Q: A lysine on a loop of the target, an OB domain-containing protein, meets an aspartate, a leucine and a phenylalanine of a nanobody binder. Numbering runs sequentially along each chain.

Target: MRAYLEGVHMNDRIFYKEKSLKEVDVEKDDRIKVLGTIVNLDYENSSFDIDDSSGRTTVIVKNSELMKGLKLGQFVRVFGRVVPYEGGFEIIADLIQDMNNLNKEILKEYLELKKSLKA

Starting binder: QVQLVESGGGLVQAGGSLRLSCTASGRTIKYYSMAWFRQAPGKERDRVSAISIFGDLTWYHDSVKGRFTISRDNAKNTVYLQMNSLKPEDTAVYYCAAARGARPFFRGKYSYWGQGTQVTVSS

Computed backbone of the complex, before any changes:
Amino acid sequence: MRAYLEGVHMNDRIFYKEKSLKEVDVEKDDRIKVLGTIVNLDYENSSFDIDDSSGRTTVIVKNSELMKGLKLGQFVRVFGRVVPYEGGFEIIADLIQDMNNLNKEILKEYLELKKSLKA
Amino acid sequence: QVQLVESGGGLVQAGGSLRLSCTASGRTIKYYSMAWFRQAPGKERDRVSAISIFGDLTWYHDSVKGRFTISRDNAKNTVYLQMNSLKPEDTAVYYCAAARGARPFFRGKYSYWGQGTQVTVSS
Repeated sequence: MRAYLEGVHMNDRIFYKEKSLKEVDVEKDDRIKVLGTIVNLDYENSSFDIDDSSGRTTVIVKNSELMKGLKLGQFVRVFGRVVPYEGGFEIIADLIQDMNNLNKEILKEYLELKKSLKA
Repeated sequence: QVQLVESGGGLVQAGGSLRLSCTASGRTIKYYSMAWFRQAPGKERDRVSAISIFGDLTWYHDSVKGRFTISRDNAKNTVYLQMNSLKPEDTAVYYCAAARGARPFFRGKYSYWGQGTQVTVSS
């Protein structure tokens, strides 16, 4: 419960900005988080396409073993770094969260926060 | 257009070390996946090592793992291959290769090539 945890919390908030794909500015944006649906899987390039209705782009999965657990139509949040590519951009993922499974944990965090505010 | 020039090759005794450099011109390598290939006489050109755009992923052929280290210095527009514990089997022409984007690291296919530098390891 010491410096390691505090360092992680402080850095996470500073380094990832919430963006829609339409809002991404390849000149300004570095670390972003994007919420969207997997619409294409490319195992040879260790990548998938994400679509958030404002746009579509490619996400690179650094650990190719994780590709086995991804499915078309899956709703995900990607934390990653923006890289210019062919007049647009691609995202190099640092973390991919399955948002369907996360709903239960979001509820737990909400209840925990609610308790702390009453204290 | 990216132009690649390798240097640092030469003749070295088995067990010795060499450091290859690949300096790019025309464009920054900041947005490029980079790799080293080698080709011995009568053999196909094979990928020896690769490094991702951010340098956070590296790959090594099993024959060189633990002996070779790839690195990049985007400020100098240069990629390095540190080759330690060299063996006669490492004798080859070594090529620097580059391609834009992150995908080449995974697919192993590259767009731009240097002229090559000869490495000869004698017993």

What kind of evidence do we have?

A: Every structure and every shift in binding here is computed, not measured.

Q: The first step is G101→T with R103→E, in the binder's CDR3. G101 grazes target Y85 and E90; R103 lies against target N45, T58, I60 and Y85 and forms a salt bridge with E90. Does the pair weaken the predicted interaction?

A: Yes, greatly, and no reliable pose emerges. Placing a negative charge near target E90 probably turns attraction into repulsion, though the threonine may contribute. The starting design remains the current lead.

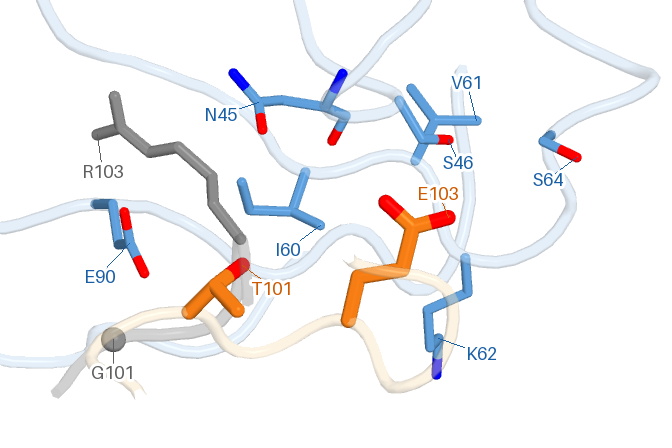
Binder R103→E and G101→T overlaid on the earlier pose, old side chains gray and new orange, with target N45, I60 and E90 in blue. Dashes in these pictures mark polar contacts in a single prediction; the text counts only contacts that most of the models share.

Q: Binder F106 nestles against target N45, S46, I60 and K62. Would you expect F106→V to destabilise the complex?

A: Yes, it is likely much less stable. The binder has no convincing placement, perhaps because valine cannot span the surface the ring covers.

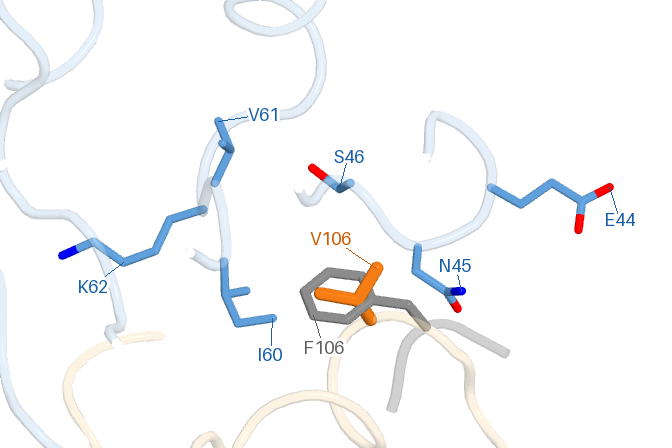
Binder F106→V beside target N45, S46, I60 and K62.

Q: Tell me if F106→W at that same patch compromises binding when paired with L57→I, where the binder's leucine touches target K62.

A: Yes, predicted binding is badly compromised, and the pose is uncertain. Tryptophan may be too bulky, but this step cannot separate the changes.

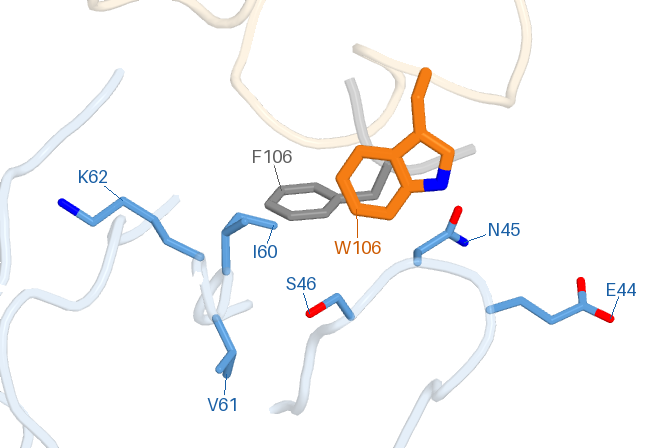
Binder F106→W near target N45, S46, I60 and K62.

Q: Binder F54, in CDR2, rests on target R81, V83 and I92. Would F54→N, with F106→T at the target's I60 patch, be a step backward?

A: Yes, modelled binding worsens sharply. No dependable pose remains, plausibly because small polar groups replace both aromatic rings.

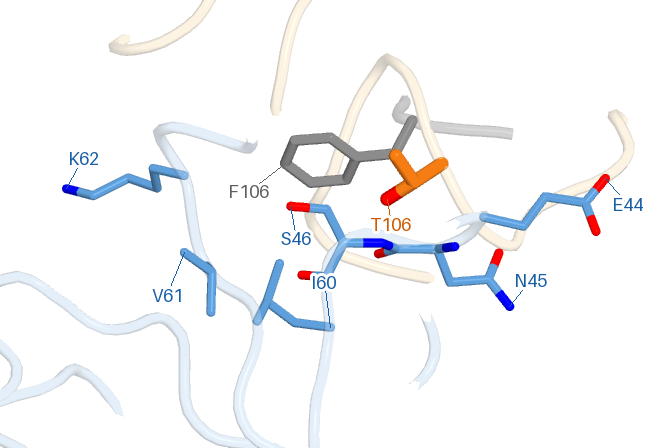
Binder F106→T overlaid on the earlier pose, with target N45, S46, I60 and K62.

Q: Binder Y31, in CDR1, leans on target V83 and P84, while binder D56 forms a salt bridge with target K62. Is Y31→F with D56→T bad news?

A: Very bad news, by prediction. F31 keeps the tyrosine's contacts, but T56 hardly reaches K62, and binder R107 loses its packing against target E44. The missing salt bridge is the likelier cause, though it isn't isolated here.

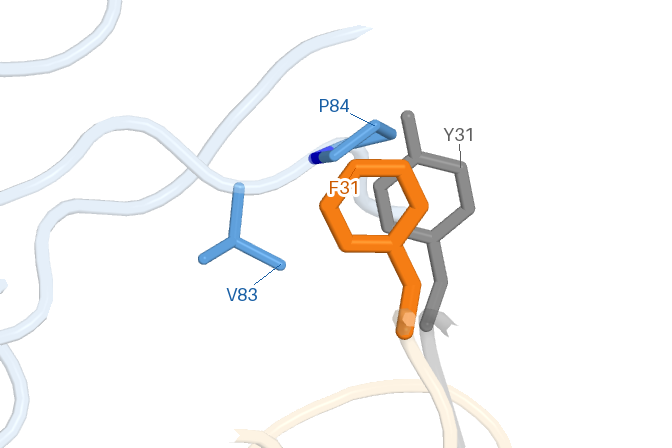
Binder Y31→F beside target V83 and P84.

Q: Categorise F54→E, which replaces the ring lying on target R81, V83 and I92: enhancing, reducing or neutral for predicted affinity?

A: About neutral, as computed, so the current lead stays. E54 gives up the ring's packing and forms a salt bridge with R81, which seems to compensate.

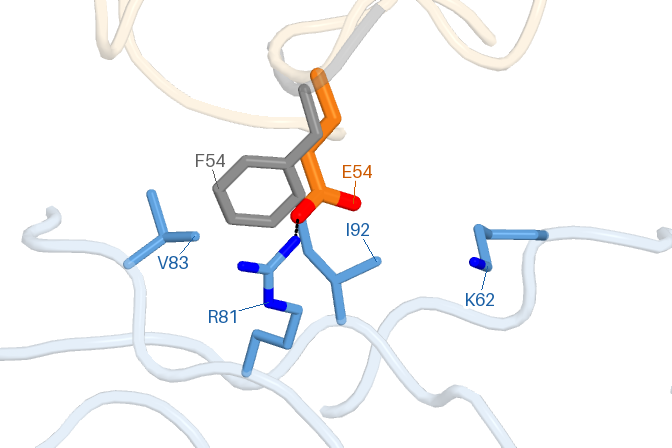
Binder F54→E with target R81, V83 and I92.

Q: Does F106→L alone, against target N45, S46, I60 and K62, weaken the interaction?

A: Yes, the predicted interaction is far weaker, with no trustworthy pose. Leucine is hydrophobic too, so this patch seems to need the flat ring's shape as well.

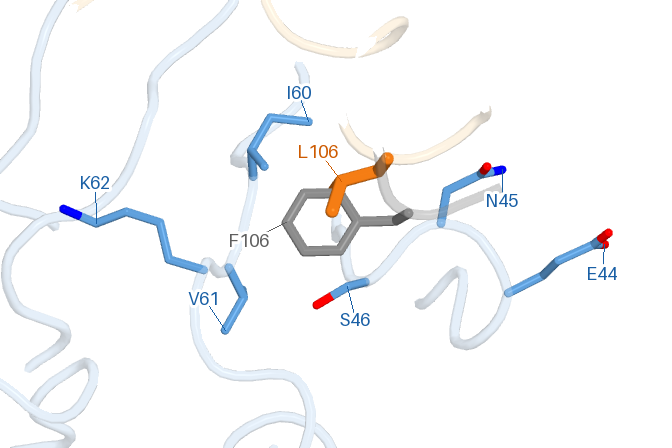
Binder F106→L facing target N45, S46, I60 and K62.

Q: Binder R107 lies against target E44 and pairs with its charge. Would you expect R107→P to destabilise the complex?

A: Yes, severe destabilisation is expected, and the pose is unresolved. Besides removing arginine's contacts, proline restricts the backbone and may distort the loop beside binder F106.

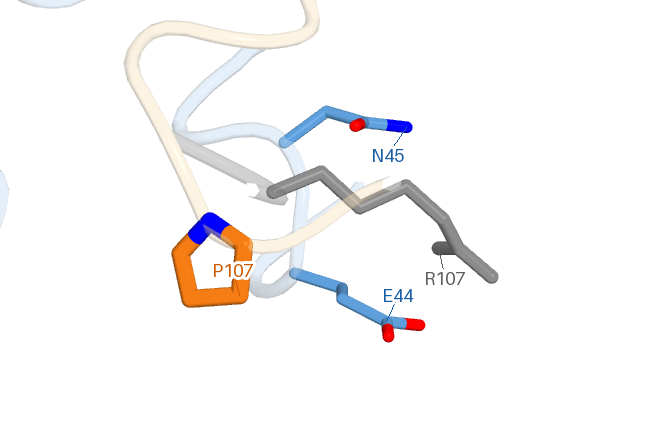
Binder R107→P overlaid on the earlier pose, near target E44 and N45.

Q: Tell me if F54→N by itself, removing the ring from target R81, V83 and I92, compromises binding.

A: Yes, heavily in the prediction, which cannot place the binder reliably. Uncharged asparagine presumably loses the packing without gaining glutamate's salt bridge.

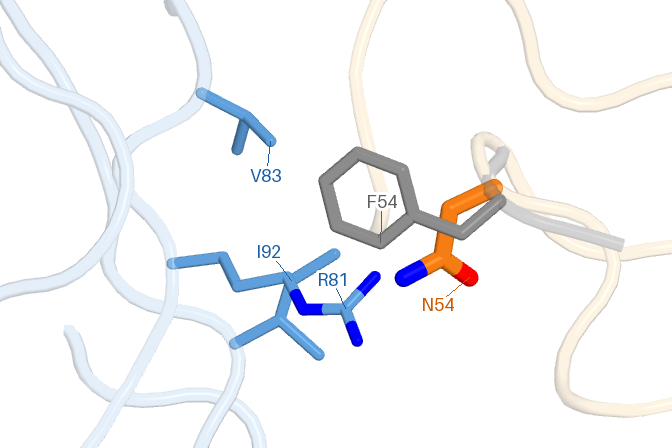
Binder F54→N beside target R81, V83 and I92.

Q: Binder T28 has no steady target contact, and binder R100 only brushes target P84 and Y85. Would T28→S with R100→F be a step backward?

A: No, a predicted step forward, and both changes enter the current lead. S28 still makes no lasting contact, while F100 settles against P84 and Y85. Binder A102 loses its backbone hydrogen bond to target E90. An aromatic side chain suits proline and tyrosine rings, so F100 plausibly explains the gain, although neither change appears alone.

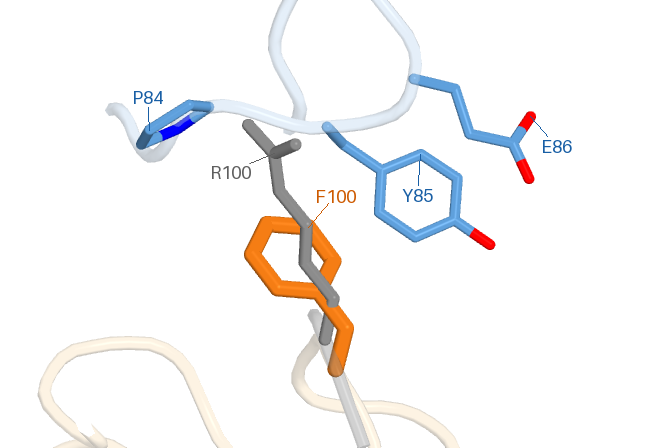
Binder R100→F with target P84, Y85 and E86.

Q: In this lead, binder R107 touches target E44 and N45, with a salt bridge to E44. How would you categorise R107→H?

A: Affinity-enhancing, by prediction, and it joins the current lead. H107 rests against E44 without the salt bridge or the N45 contact, and binder R103 loses its packing against target T58. These contacts don't explain the gain.

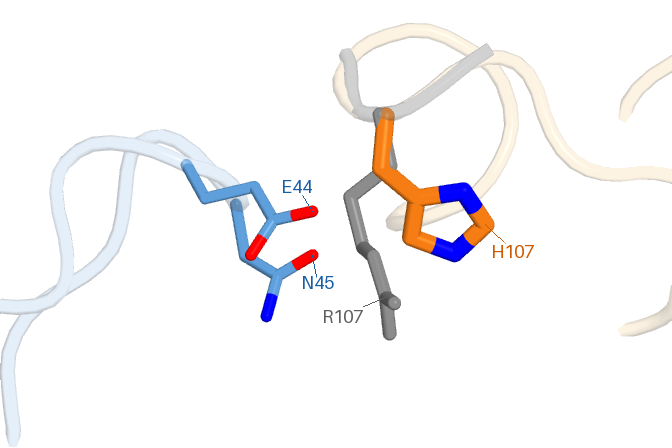
Binder R107→H beside target E44 and N45.

Q: Binder F106 still covers target N45, S46, I60 and K62. Does F106→G weaken the interaction?

A: Yes, the computed interaction weakens drastically, leaving no credible pose. Glycine probably leaves the patch bare and loosens the loop.

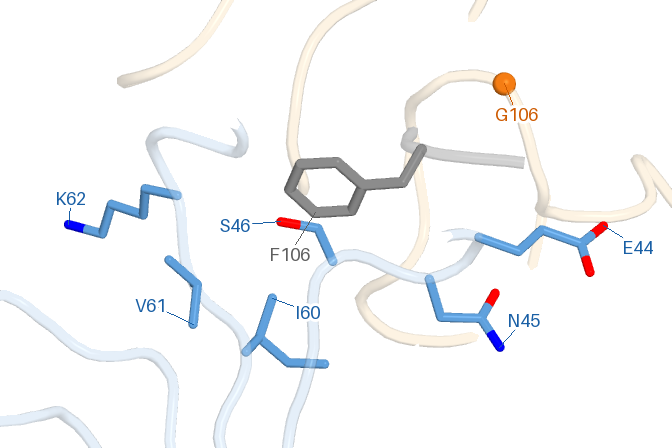
Binder F106→G overlaid on the earlier pose, with target N45, S46, I60 and K62.

Q: Would you expect F106→R, at the same patch, to destabilise the complex?

A: Yes, it is likely far less stable. R106 keeps only the contact with target S46; binder R103 also comes off target N45, and binder H107 off target E44. A flexible, positive side chain may sit poorly beside target K62.

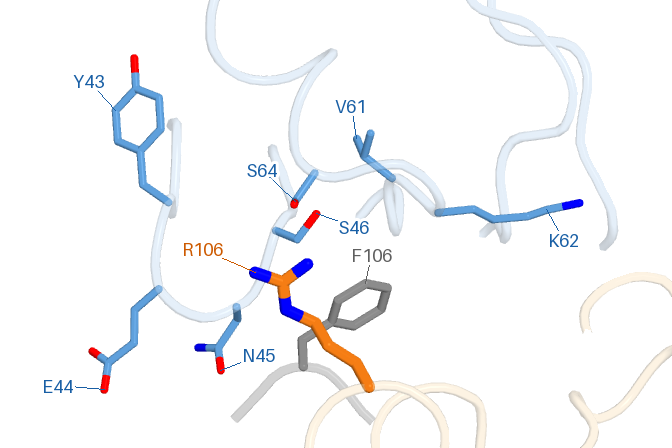
Binder F106→R near target E44, N45, S46 and K62.

Q: Binder L57 touches target K62, and binder F100 now lies against target Y85. Is L57→I with F100→V bad news?

A: Yes, predicted binding falls. I57 keeps its contact, but V100 only skims Y85, and binder R103 loses a hydrogen bond to that tyrosine. Binder I53 and R103 gain packing against target I92 and T58 respectively, and binder A102 regains its bond to target E90. Losing the ring may outweigh those gains, though I57 could share the blame.

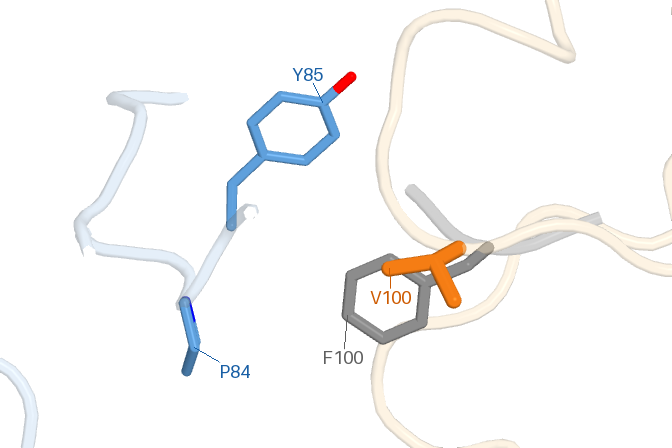
Binder F100→V beside target P84 and Y85.

Q: Would Y31→P with F106→L be a step backward? The old rings meet target V83 and P84, and the target's I60 patch, respectively.

A: Yes, a long way backward in the prediction, with no settled pose. F106→L already fares badly alone in the starting design, so proline's share is unclear.

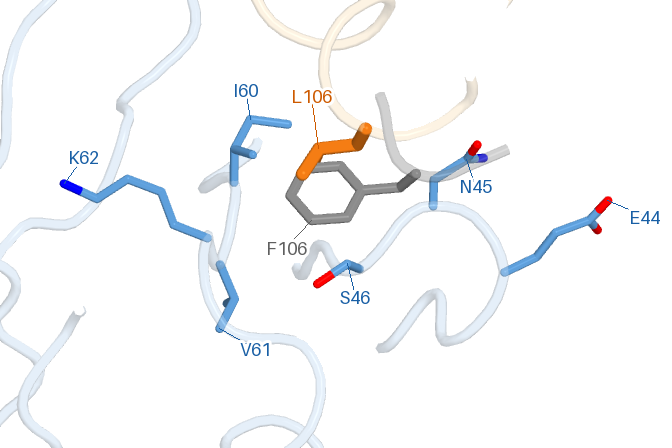
Binder F106→L with target N45, S46, I60 and K62.

Q: Is D56→S, replacing the binder's salt-bridge partner for target K62, bad news?

A: Yes, modelled binding drops steeply. S56 scarcely contacts K62, although binder I53 picks up target I92. As with threonine, a neutral hydroxyl apparently cannot stand in for the charge.

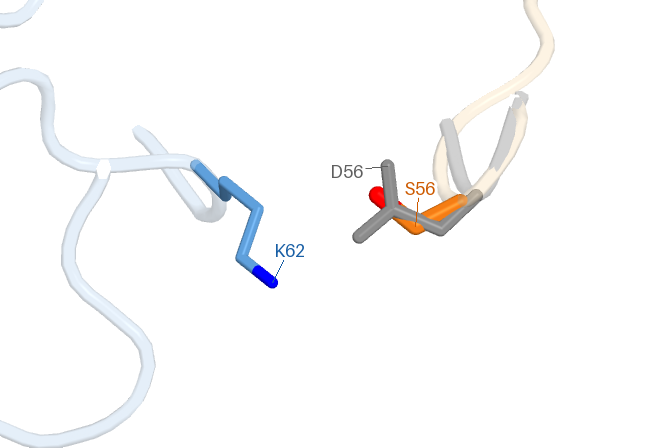
Binder D56→S beside target K62.

Q: Categorise D56→G with F106→L. Both old residues meet target K62, and the ring also covers target N45, S46 and I60.

A: Strongly affinity-reducing, as computed, with no clear pose. Losing both the charge and the ring probably leaves this side of the site poorly held.

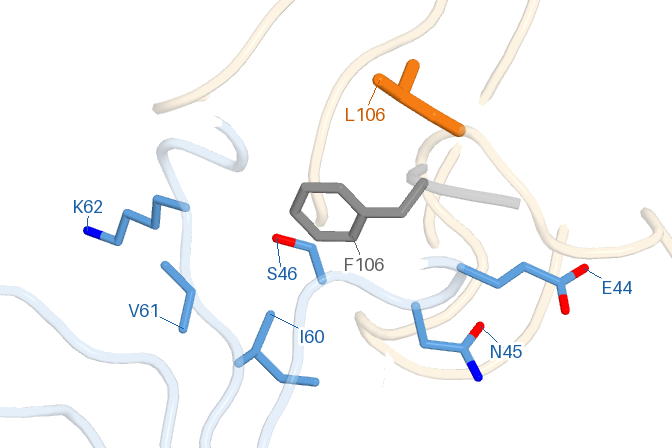
Binder F106→L overlaid on the earlier pose, near target N45, S46, I60 and K62.

Q: Which design comes out best overall?

A: The one carrying T28→S, R100→F and R107→H. It is predicted to bind far better than the start, and its interface is modelled with confidence.

Final binder: QVQLVESGGGLVQAGGSLRLSCTASGRSIKYYSMAWFRQAPGKERDRVSAISIFGDLTWYHDSVKGRFTISRDNAKNTVYLQMNSLKPEDTAVYYCAAAFGARPFFHGKYSYWGQGTQVTVSS

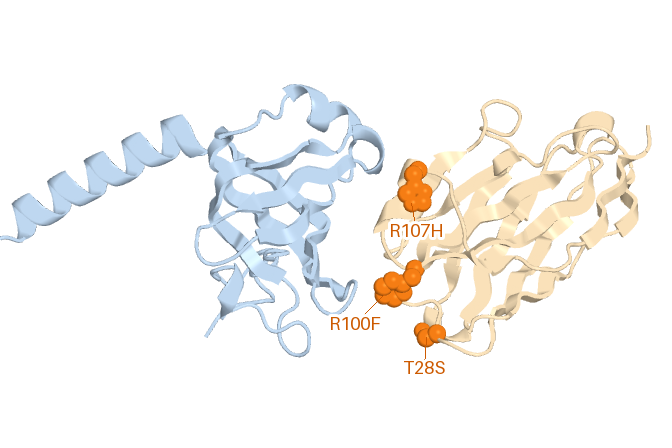
The whole final complex, target pale blue and binder pale orange, with the side chains from T28→S, R100→F and R107→H as orange spheres.

Q: So what does this target want from a binder?

A: The predictions favour phenylalanine at binder position 106, against target N45, S46, I60 and K62; every variant replacing it fares far worse. They also favour a negative charge at binder 56 for target K62, with binder L57 alongside.

Binder R103 forms a salt bridge with target E90 and hydrogen bonds with target T58 and Y85, so arginine looks worth keeping, though it is never changed alone. Aromatic rings seem to suit binder 100, against target Y85, and binder 31, against target V83 and P84, again on evidence from paired changes. Binder 54 accepts either phenylalanine for packing or glutamate to pair with target R81. At binder 107, beside target E44, histidine is favoured over arginine.

On the binder, the predictions argue against smaller or positive side chains at 106, neutral ones at 56, asparagine at 54, proline at 107 and, probably, an acid at 103.